# Side-chain changes at a nanobody interface with a DUF6894 protein

An aspartate ringed by three positively charged nanobody side chains marks the site on the target, a DUF6894 domain-containing protein from Microvirga aerophila. Nearby, a target strand pairs with the backbone of the nanobody's CDR3 loop.

Target sequence: MPQYEFYFRHNDKRVKYPRNLNLPGTDAAHAVALKLARALIKASPFWTDLSAEARNAFMVEIIDEAGQLVLSLPFIEAEGTVLRPN

Starting binder sequence: QVQLQESGGGLVQAGGSLRLSCTTSGFTSFILSISWFRQAPGEEREFVGAINTQNGGTDYADSVKGRFTISRDNAKNTFYLQMNSLKTEDTAVYYCAASRRANAKRVKDMNYWGQGTQVTVSS

The two are predicted to dock like this:
């Protein structure tokens, strides 16, 4: 199975998720990225205090074995299934 | 929110050329590919070609390879589909689409769609 690296990105800052994951393809990697983003949103007590612009600056980036960026997932995509507007 | 607007469609004779434009607006930093699809009446949407927004790499369907070229205007958020040596079989509504996936070719990979522009190639 292909190996993927996951990075959390906020503007020009990047932090690598510490494990590489072997997944059957980008659909599976997308599902993992959603779970990771949701976990960070839930762990961030001031997430709902951020403006929409500030929230749009957070994303998960997925890098394949060739070093190519193959998926970019904004945290706001994960937000709609985990957080309510209130 | 990302919006796509196609333009440049019209009527052209076989053997002629036409250039379509796709203008992107909104928050686009996570868009990794811009693709062109086409749909003839009674048919499914067909992949035409795509450009990777990160490295500029392009890919094309076999039916258009060598005749169609995708390019980008870096000063404007505009992507082009240059169509040369047009055939009557190229007649379709052409759509641009944007994806959060690099090298996306499937309809289900697309996150945002334009409204479409008609291209008609007469003999």
């Amino acid at each position: 199975m292909p190996q993927y690296e996951f990075y959390f990105r906020h503007n020009d800052k990047r932090v690598k998720y510490p494990r590489n994951l072997n997944l059957p393809g980008t659909d599976a990697a997308h599902a993992v990225a959603l779970k990771l983003a949701r976990a960070l949103i839930k762990a961030s007590p001031f997430w709902t205090d951020l403006s929409a612009e500030a929230r749009n600056a957070f994303m998960v980036e997925i890098i394949d074995e060739a070093g190519q960026l193959v998926l970019s997932l904004p945290f706001i995509e994960a937000e709609g299934t985990v957080l309510r507007p209130n | 929110q990302v919006q796509l607007q196609e333009s440049g469609g019209g009527l052209v004779q076989a053997g002629g050329s036409l250039r379509l434009s796709c203008t992107t607006s909104g928050f686009t930093s996570f868009i990794l590919s811009i693709s062109w699809f086409r749909q003839a009446p009674g048919e499914e949407r067909e992949f035409v070609g795509a450009i990777n927004t990160q490295n500029g790499g392009t890919d094309y369907a076999d039916s258009v390879k060598g005749r169609f070229t995708i390019s980008r205007d870096n000063a404007k958020n505009t992507f082009y589909l240059q169509m040369n040596s047009l055939k009557t079989e190229d007649t379709a509504v052409y759509y641009c689409a944007a994806s959060r996936r690099a090298n996306a070719k499937r309809v289900k990979d697309m996150n945002y769609w334009g409204q479409g522009t008609q291209v008609t190639v007469s003999s």

All structures and effects on binding are computed predictions, not measurements. Numbering is sequential along each chain and follows no antibody scheme. Each trial changes the binder and is compared with the baseline, the best design so far.

Initially, binder Arg101, Arg106 and Lys108 form salt bridges with target Asp27. Binder Arg100 and Ala102 make backbone hydrogen bonds to target Ser72 and Val70, respectively, while CDR1 contributes Phe27, Phe30 and Leu32.

## CDR1 along the target strand

Trial 1. Bearing Leu32→Phe, the binder is predicted to bind much less strongly. Leucine lies against target Leu69, Val70, Leu71 and Ser72, whereas the variant cannot be placed reliably. A rigid ring may be too bulky here.

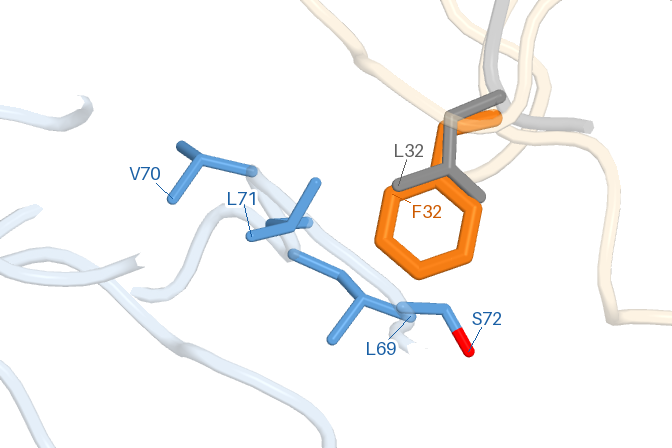
Leu32→Phe, with the old side chain gray, the new one orange and target Leu69 through Ser72 blue. These views use one predicted model apiece and draw its polar contacts as dashes; some don't hold up in repeat predictions, and the text doesn't count them.

Trial 2. In the model, Leu32→Glu appears to compromise binding severely. No dependable arrangement of the complex emerges. Replacing leucine beside this largely hydrophobic stretch plausibly strips water from a carboxylate without offering it a countercharge.

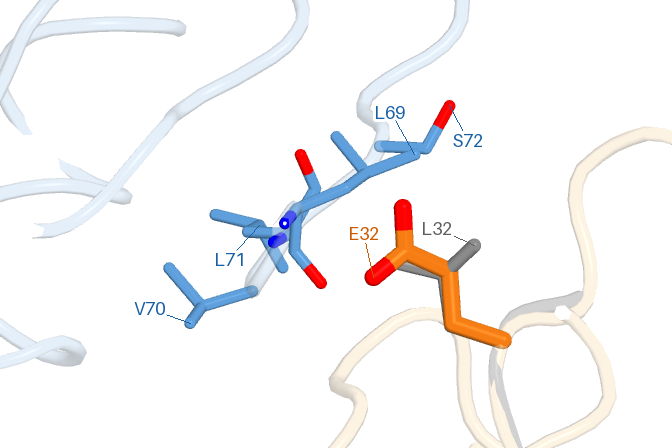
Leu32→Glu, overlaid on the earlier design's pose, beside target Leu69 through Ser72.

Trial 3. Phe30→Tyr + Ala102→Asp probably makes a worse binder, according to the prediction. Originally, Phe30 rests on target Pro74 and Ala102 on target Val70, but the variant's placement is uncertain. Both changes add polarity at nonpolar contacts, and either could be responsible. The starting design remains the baseline.

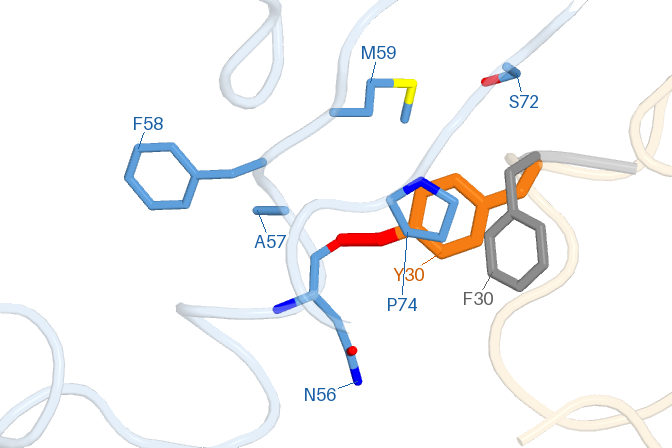
Phe30→Tyr near target Asn56, Met59, Ser72 and Pro74.

## CDR3 and CDR1 around target Ser72 and Glu77

Trial 4. The computed outcome of Arg100→His is a more stable complex. Histidine keeps the backbone bond to target Ser72 and the contact with Pro74, and packs against Glu77 where arginine forms a salt bridge. Elsewhere, binder Phe30 reaches target Ser72, and binder Arg101 loses its hydrogen bond to target Thr26. A compact ring may fit well enough to outweigh the lost charge pair. His100 enters the baseline.

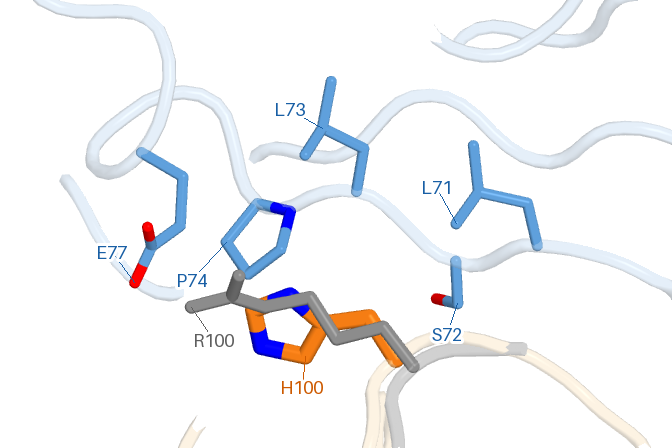
Arg100→His beside target Ser72, Pro74 and Glu77.

Trial 5. Leu32→Asn + His100→Tyr, compared with the baseline, is predicted to enhance affinity. Asn32 gives up much of leucine's packing, retaining target Leu69, but hydrogen-bonds to Ser72. Tyr100 preserves histidine's contacts and adds a hydrogen bond to target Glu77. Either new bond could contribute, and both changes are carried forward.

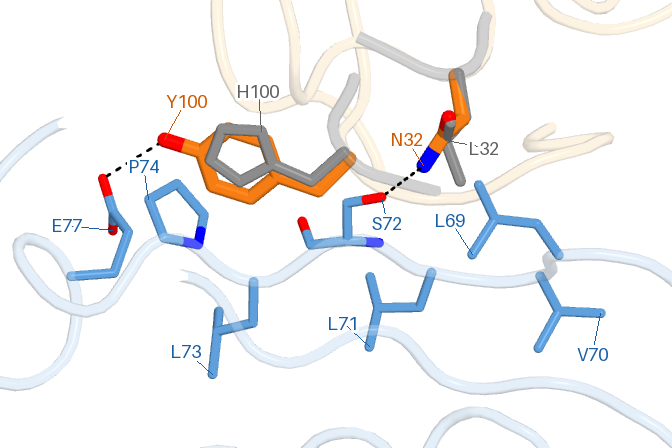
Leu32→Asn + His100→Tyr along target Leu69 through Pro74, with Glu77.

Trial 6. Under Tyr100→Gln, the interface is expected to become neither appreciably stronger nor weaker. Glutamine loses the packing against target Glu77 but still hydrogen-bonds to it, and keeps the Ser72 and Pro74 contacts. An aromatic ring therefore seems dispensable when a polar group reaches this glutamate. The baseline retains Tyr100.

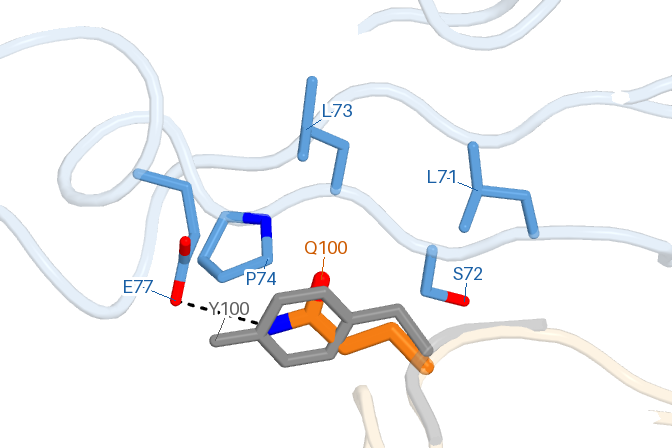
Tyr100→Gln beside target Ser72, Pro74 and Glu77.

Trial 7. Bearing Phe30→Gly + Tyr100→His, the binder is predicted to bind more strongly. Phe30 packs against target Met59 and Pro74, whereas glycine only grazes Met59 and Ser72. His100 keeps tyrosine's contacts and adds another hydrogen bond to the target Ser72 backbone. Binder Tyr112 gains a hydrogen bond to target Glu77, although Asn32 and Arg101 lose their packing on target Leu69 and Leu71, respectively. Less bulk in CDR1 may let CDR3 settle, but neither change is isolated. Both join the baseline.

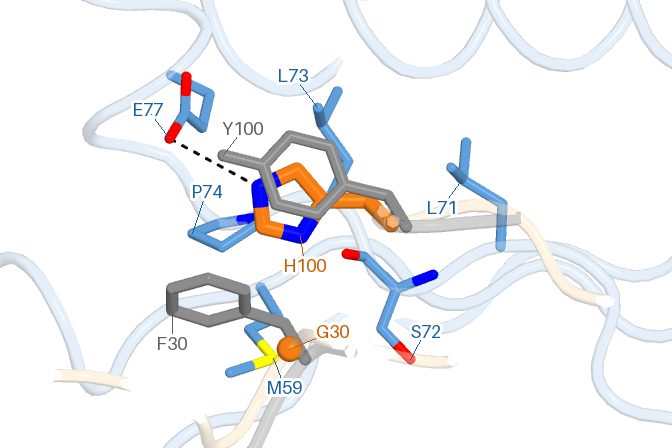
Phe30→Gly + Tyr100→His near target Met59, Ser72, Pro74 and Glu77.

## CDR1 and the target helices

Trial 8. By the calculation, Gly30→Lys appears to compromise binding greatly. Lysine adds a hydrogen bond to target Asn56 and packing on Pro74, but binder His100 loses its hydrogen bond to target Glu77. The new contacts may come at the expense of CDR3's alignment.

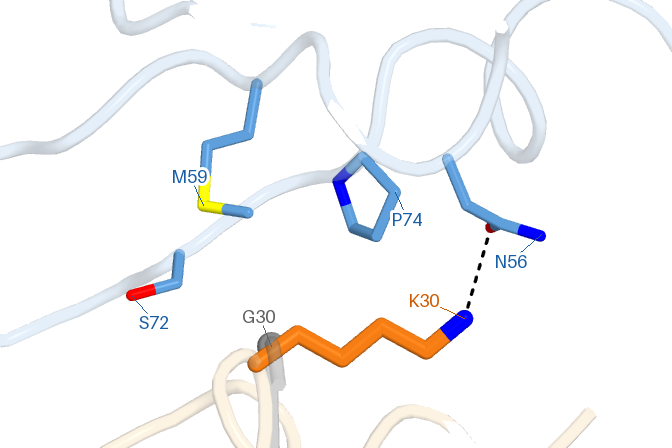
Gly30→Lys among target Asn56, Met59, Ser72 and Pro74.

Trial 9. Asn32→His is modelled as probably a much worse binder. The hydrogen bond to target Ser72 gives way to packing on Leu69 and Leu71. Binder Gln54 also loses contact with target Leu69, and binder Arg101 with target Thr26. As with phenylalanine, a ring here seems to disturb the surrounding fit.

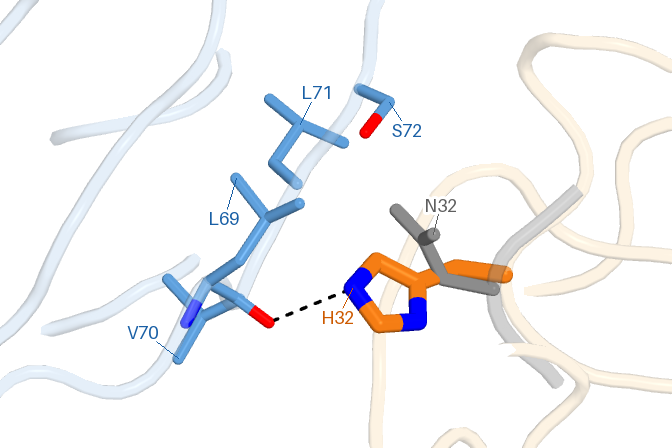
Asn32→His against target Leu69 through Ser72.

Trial 10. The predicted outcome of Phe27→Glu + Arg101→Gln is a strongly destabilized complex. Glu27 merely brushes target Asn56, on which phenylalanine packs. Gln101 touches target Leu71 but gives up arginine's salt bridge to Asp27, hydrogen bond to His30 and packing on Thr26. Binder His100 gains packing on target Ser72 while losing its hold on Glu77. The lost arginine network is a plausible cause, though the two changes cannot be separated.

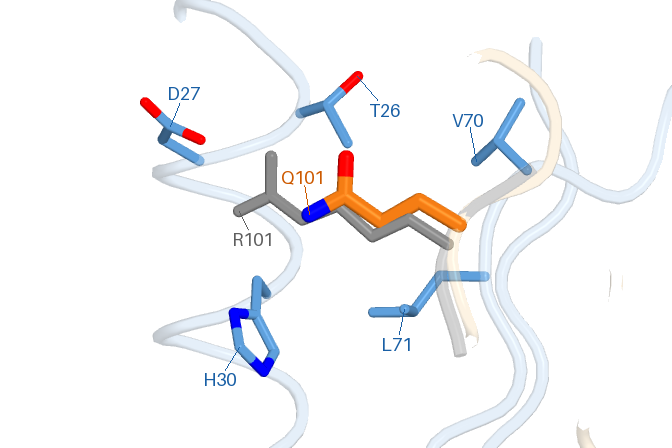
Arg101→Gln near target Thr26, Asp27, His30 and Leu71.

Trial 11. Phe27→Tyr + Asn32→Tyr, compared with the baseline, is predicted to reduce affinity sharply. The original residues contact target Asn56 and Ser72, respectively, while the variant has no trustworthy docking position. Tyr32 fits the pattern of unfavorable rings at that position, but Tyr27 may also contribute. The baseline is still the trial 7 design.

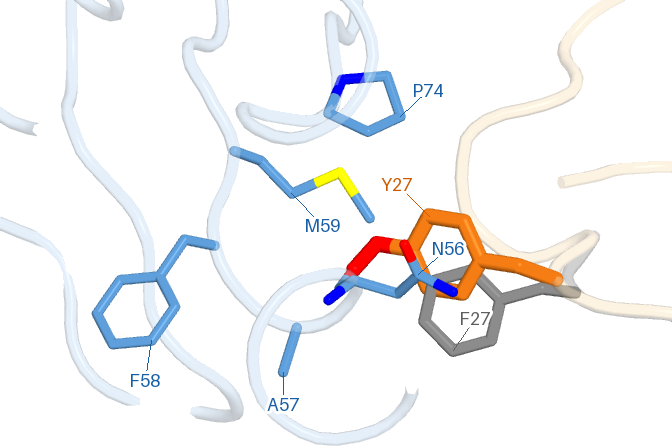
Phe27→Tyr beside target Asn56 through Met59 and Pro74.

## CDR3 and neighboring CDR1 positions

Trial 12. Under Gly30→Ser + His100→Tyr, the interface is expected to stay about as strong. Ser30 packs against target Met59, Ser72 and Pro74, and binder Asn32 and Arg101 regain their contacts with target Leu69 and Leu71. However, histidine's extra bond to the target Ser72 backbone disappears, as does the bond from binder Tyr112 to target Glu77. Added packing may offset the lost hydrogen bonds. Neither change is kept.

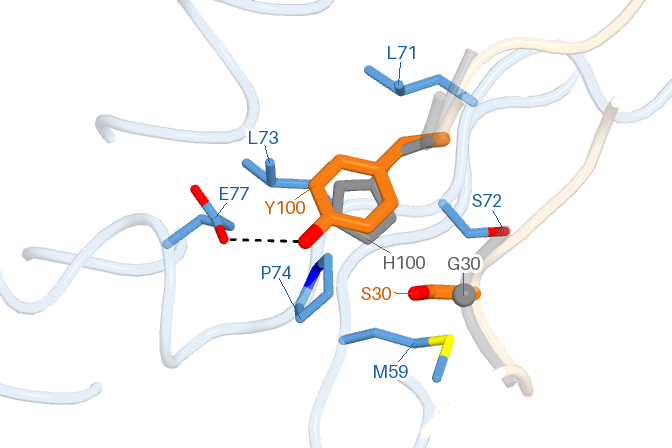
Gly30→Ser + His100→Tyr near target Met59, Ser72, Pro74 and Glu77.

Trial 13. Bearing Ile34→Met + His100→Arg, the binder is predicted to bind far less strongly. Arg100 restores the salt bridge to target Glu77 but lacks the extra bond to Ser72, and binder Arg101 loses packing on target Thr26 and His30. This agrees with trial 4. Neither residue at binder position 34 touches the target consistently, so contacts cannot explain any effect of methionine.

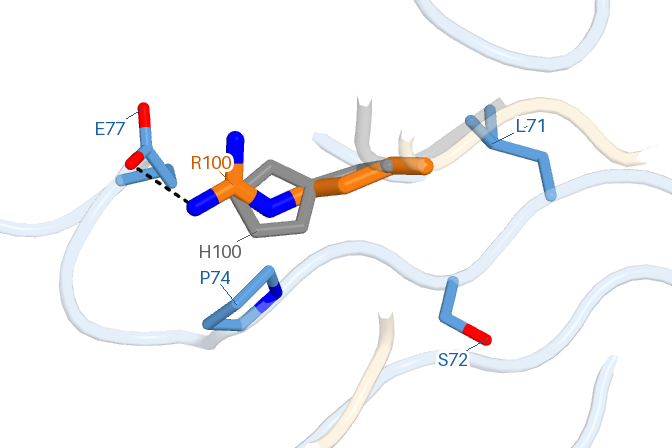
His100→Arg beside target Leu71, Ser72, Pro74 and Glu77.

Trial 14. In the model, His100→Thr appears to compromise binding heavily. The variant finds no convincing orientation. A short, branched side chain probably cannot span target Ser72, Pro74 and Glu77 as histidine does.

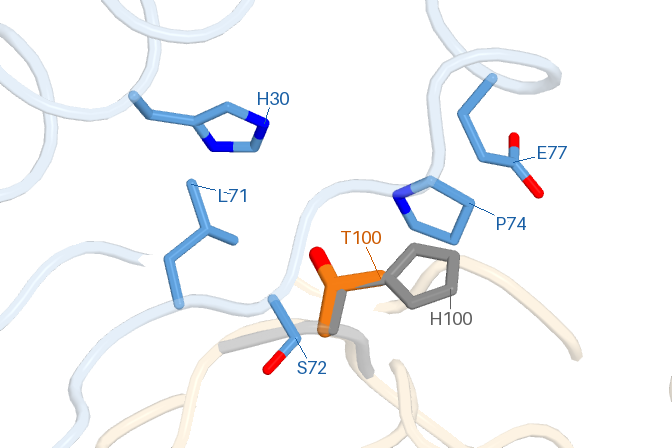
His100→Thr, overlaid on the earlier design's pose, near target Ser72, Pro74 and Glu77.

Trial 15. His100→Trp probably gives a far worse binder, as computed. Tryptophan retains the backbone pairing and extends its packing to target Leu73, but loses histidine's other hydrogen bonds to Ser72 and Glu77. Binder Arg101 gains packing on target Leu71 and loses it on Asp27. Extra surface seems a poor substitute for well-placed polar atoms.

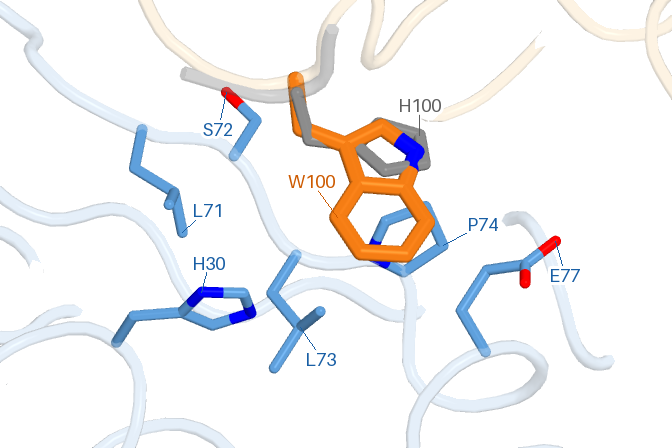
His100→Trp near target His30, Leu71 through Pro74, and Glu77.

Trial 16. The modelled outcome of Asn32→His + His100→Val is a much less stable complex. The baseline residues both hydrogen-bond to target Ser72, while the variant's contacts are too uncertain to assign. His32 is already strongly unfavorable alone, so valine's share is unknown.

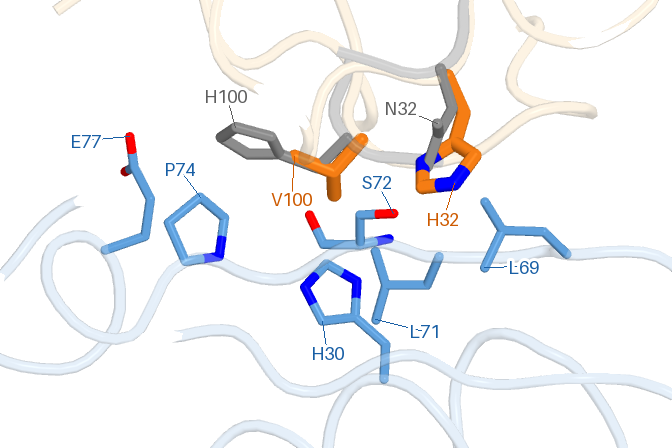
Asn32→His + His100→Val, overlaid on the earlier design's pose, near target Leu69, Ser72 and Glu77.

Trial 17. Gly30→Phe + Lys108→His, compared with the baseline, is predicted to reduce affinity greatly. Phe30 packs on target Met59, Ser72 and Pro74, and binder Asn32 and Arg101 recover their leucine contacts. However, binder His100 loses its extra bond to target Ser72, and Tyr112 its bond to target Glu77. His108 does not replace lysine's salt bridge to target Asp27. Either added bulk or lost charge could account for the decline.

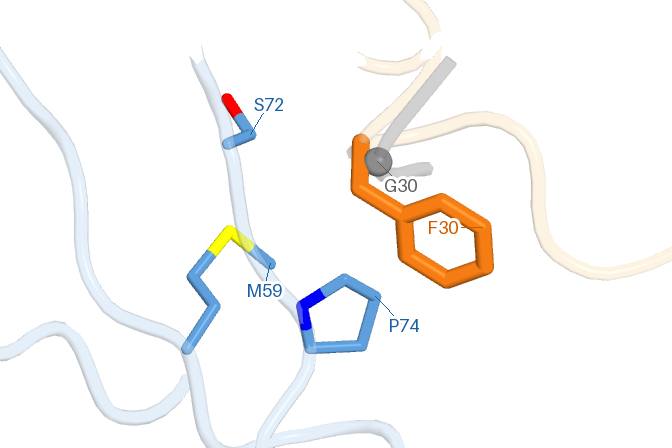
Gly30→Phe against target Met59, Ser72 and Pro74.

## The whole interface

The best design is that of trial 7, which differs from the start by Phe30→Gly + Leu32→Asn + Arg100→His. It is predicted to bind far better than the start, with moderate confidence in the modelled interface.

Final binder sequence: QVQLQESGGGLVQAGGSLRLSCTTSGFTSGINSISWFRQAPGEEREFVGAINTQNGGTDYADSVKGRFTISRDNAKNTFYLQMNSLKTEDTAVYYCAASHRANAKRVKDMNYWGQGTQVTVSS

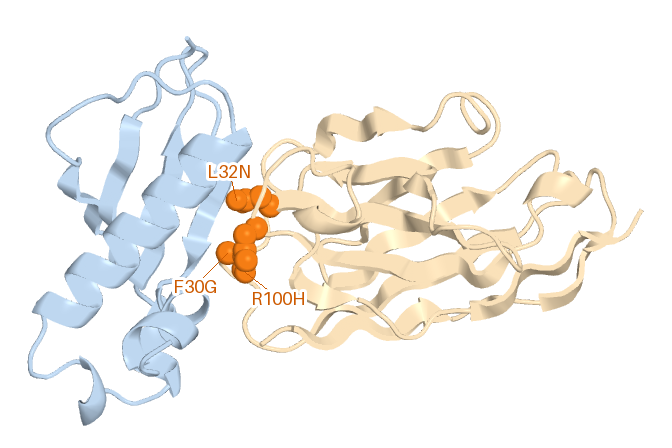
The final complex, with the target pale blue, the binder pale orange and side chains that differ from the start as orange spheres.

The predictions favor a binder whose positions 100 and 102 pair with the target backbone at Ser72 and Val70. Position 100 suits a polar side chain that reaches target Glu77: histidine in the best design, with tyrosine and glutamine as plausible alternatives. Arginine, threonine and tryptophan fare worse. Binder Arg101, Arg106 and Lys108 supply positive charge around target Asp27, while Ala102 and Phe27 provide packing, although none of these is tested alone.

In CDR1, the predictions favor a small residue at position 30, glycine or perhaps serine, and a compact, neutral one at position 32, such as asparagine bonded to target Ser72. They argue against lysine at 30, rings or negative charge at 32, and added bulk that costs CDR3 its hydrogen bonds to target Ser72 and Glu77.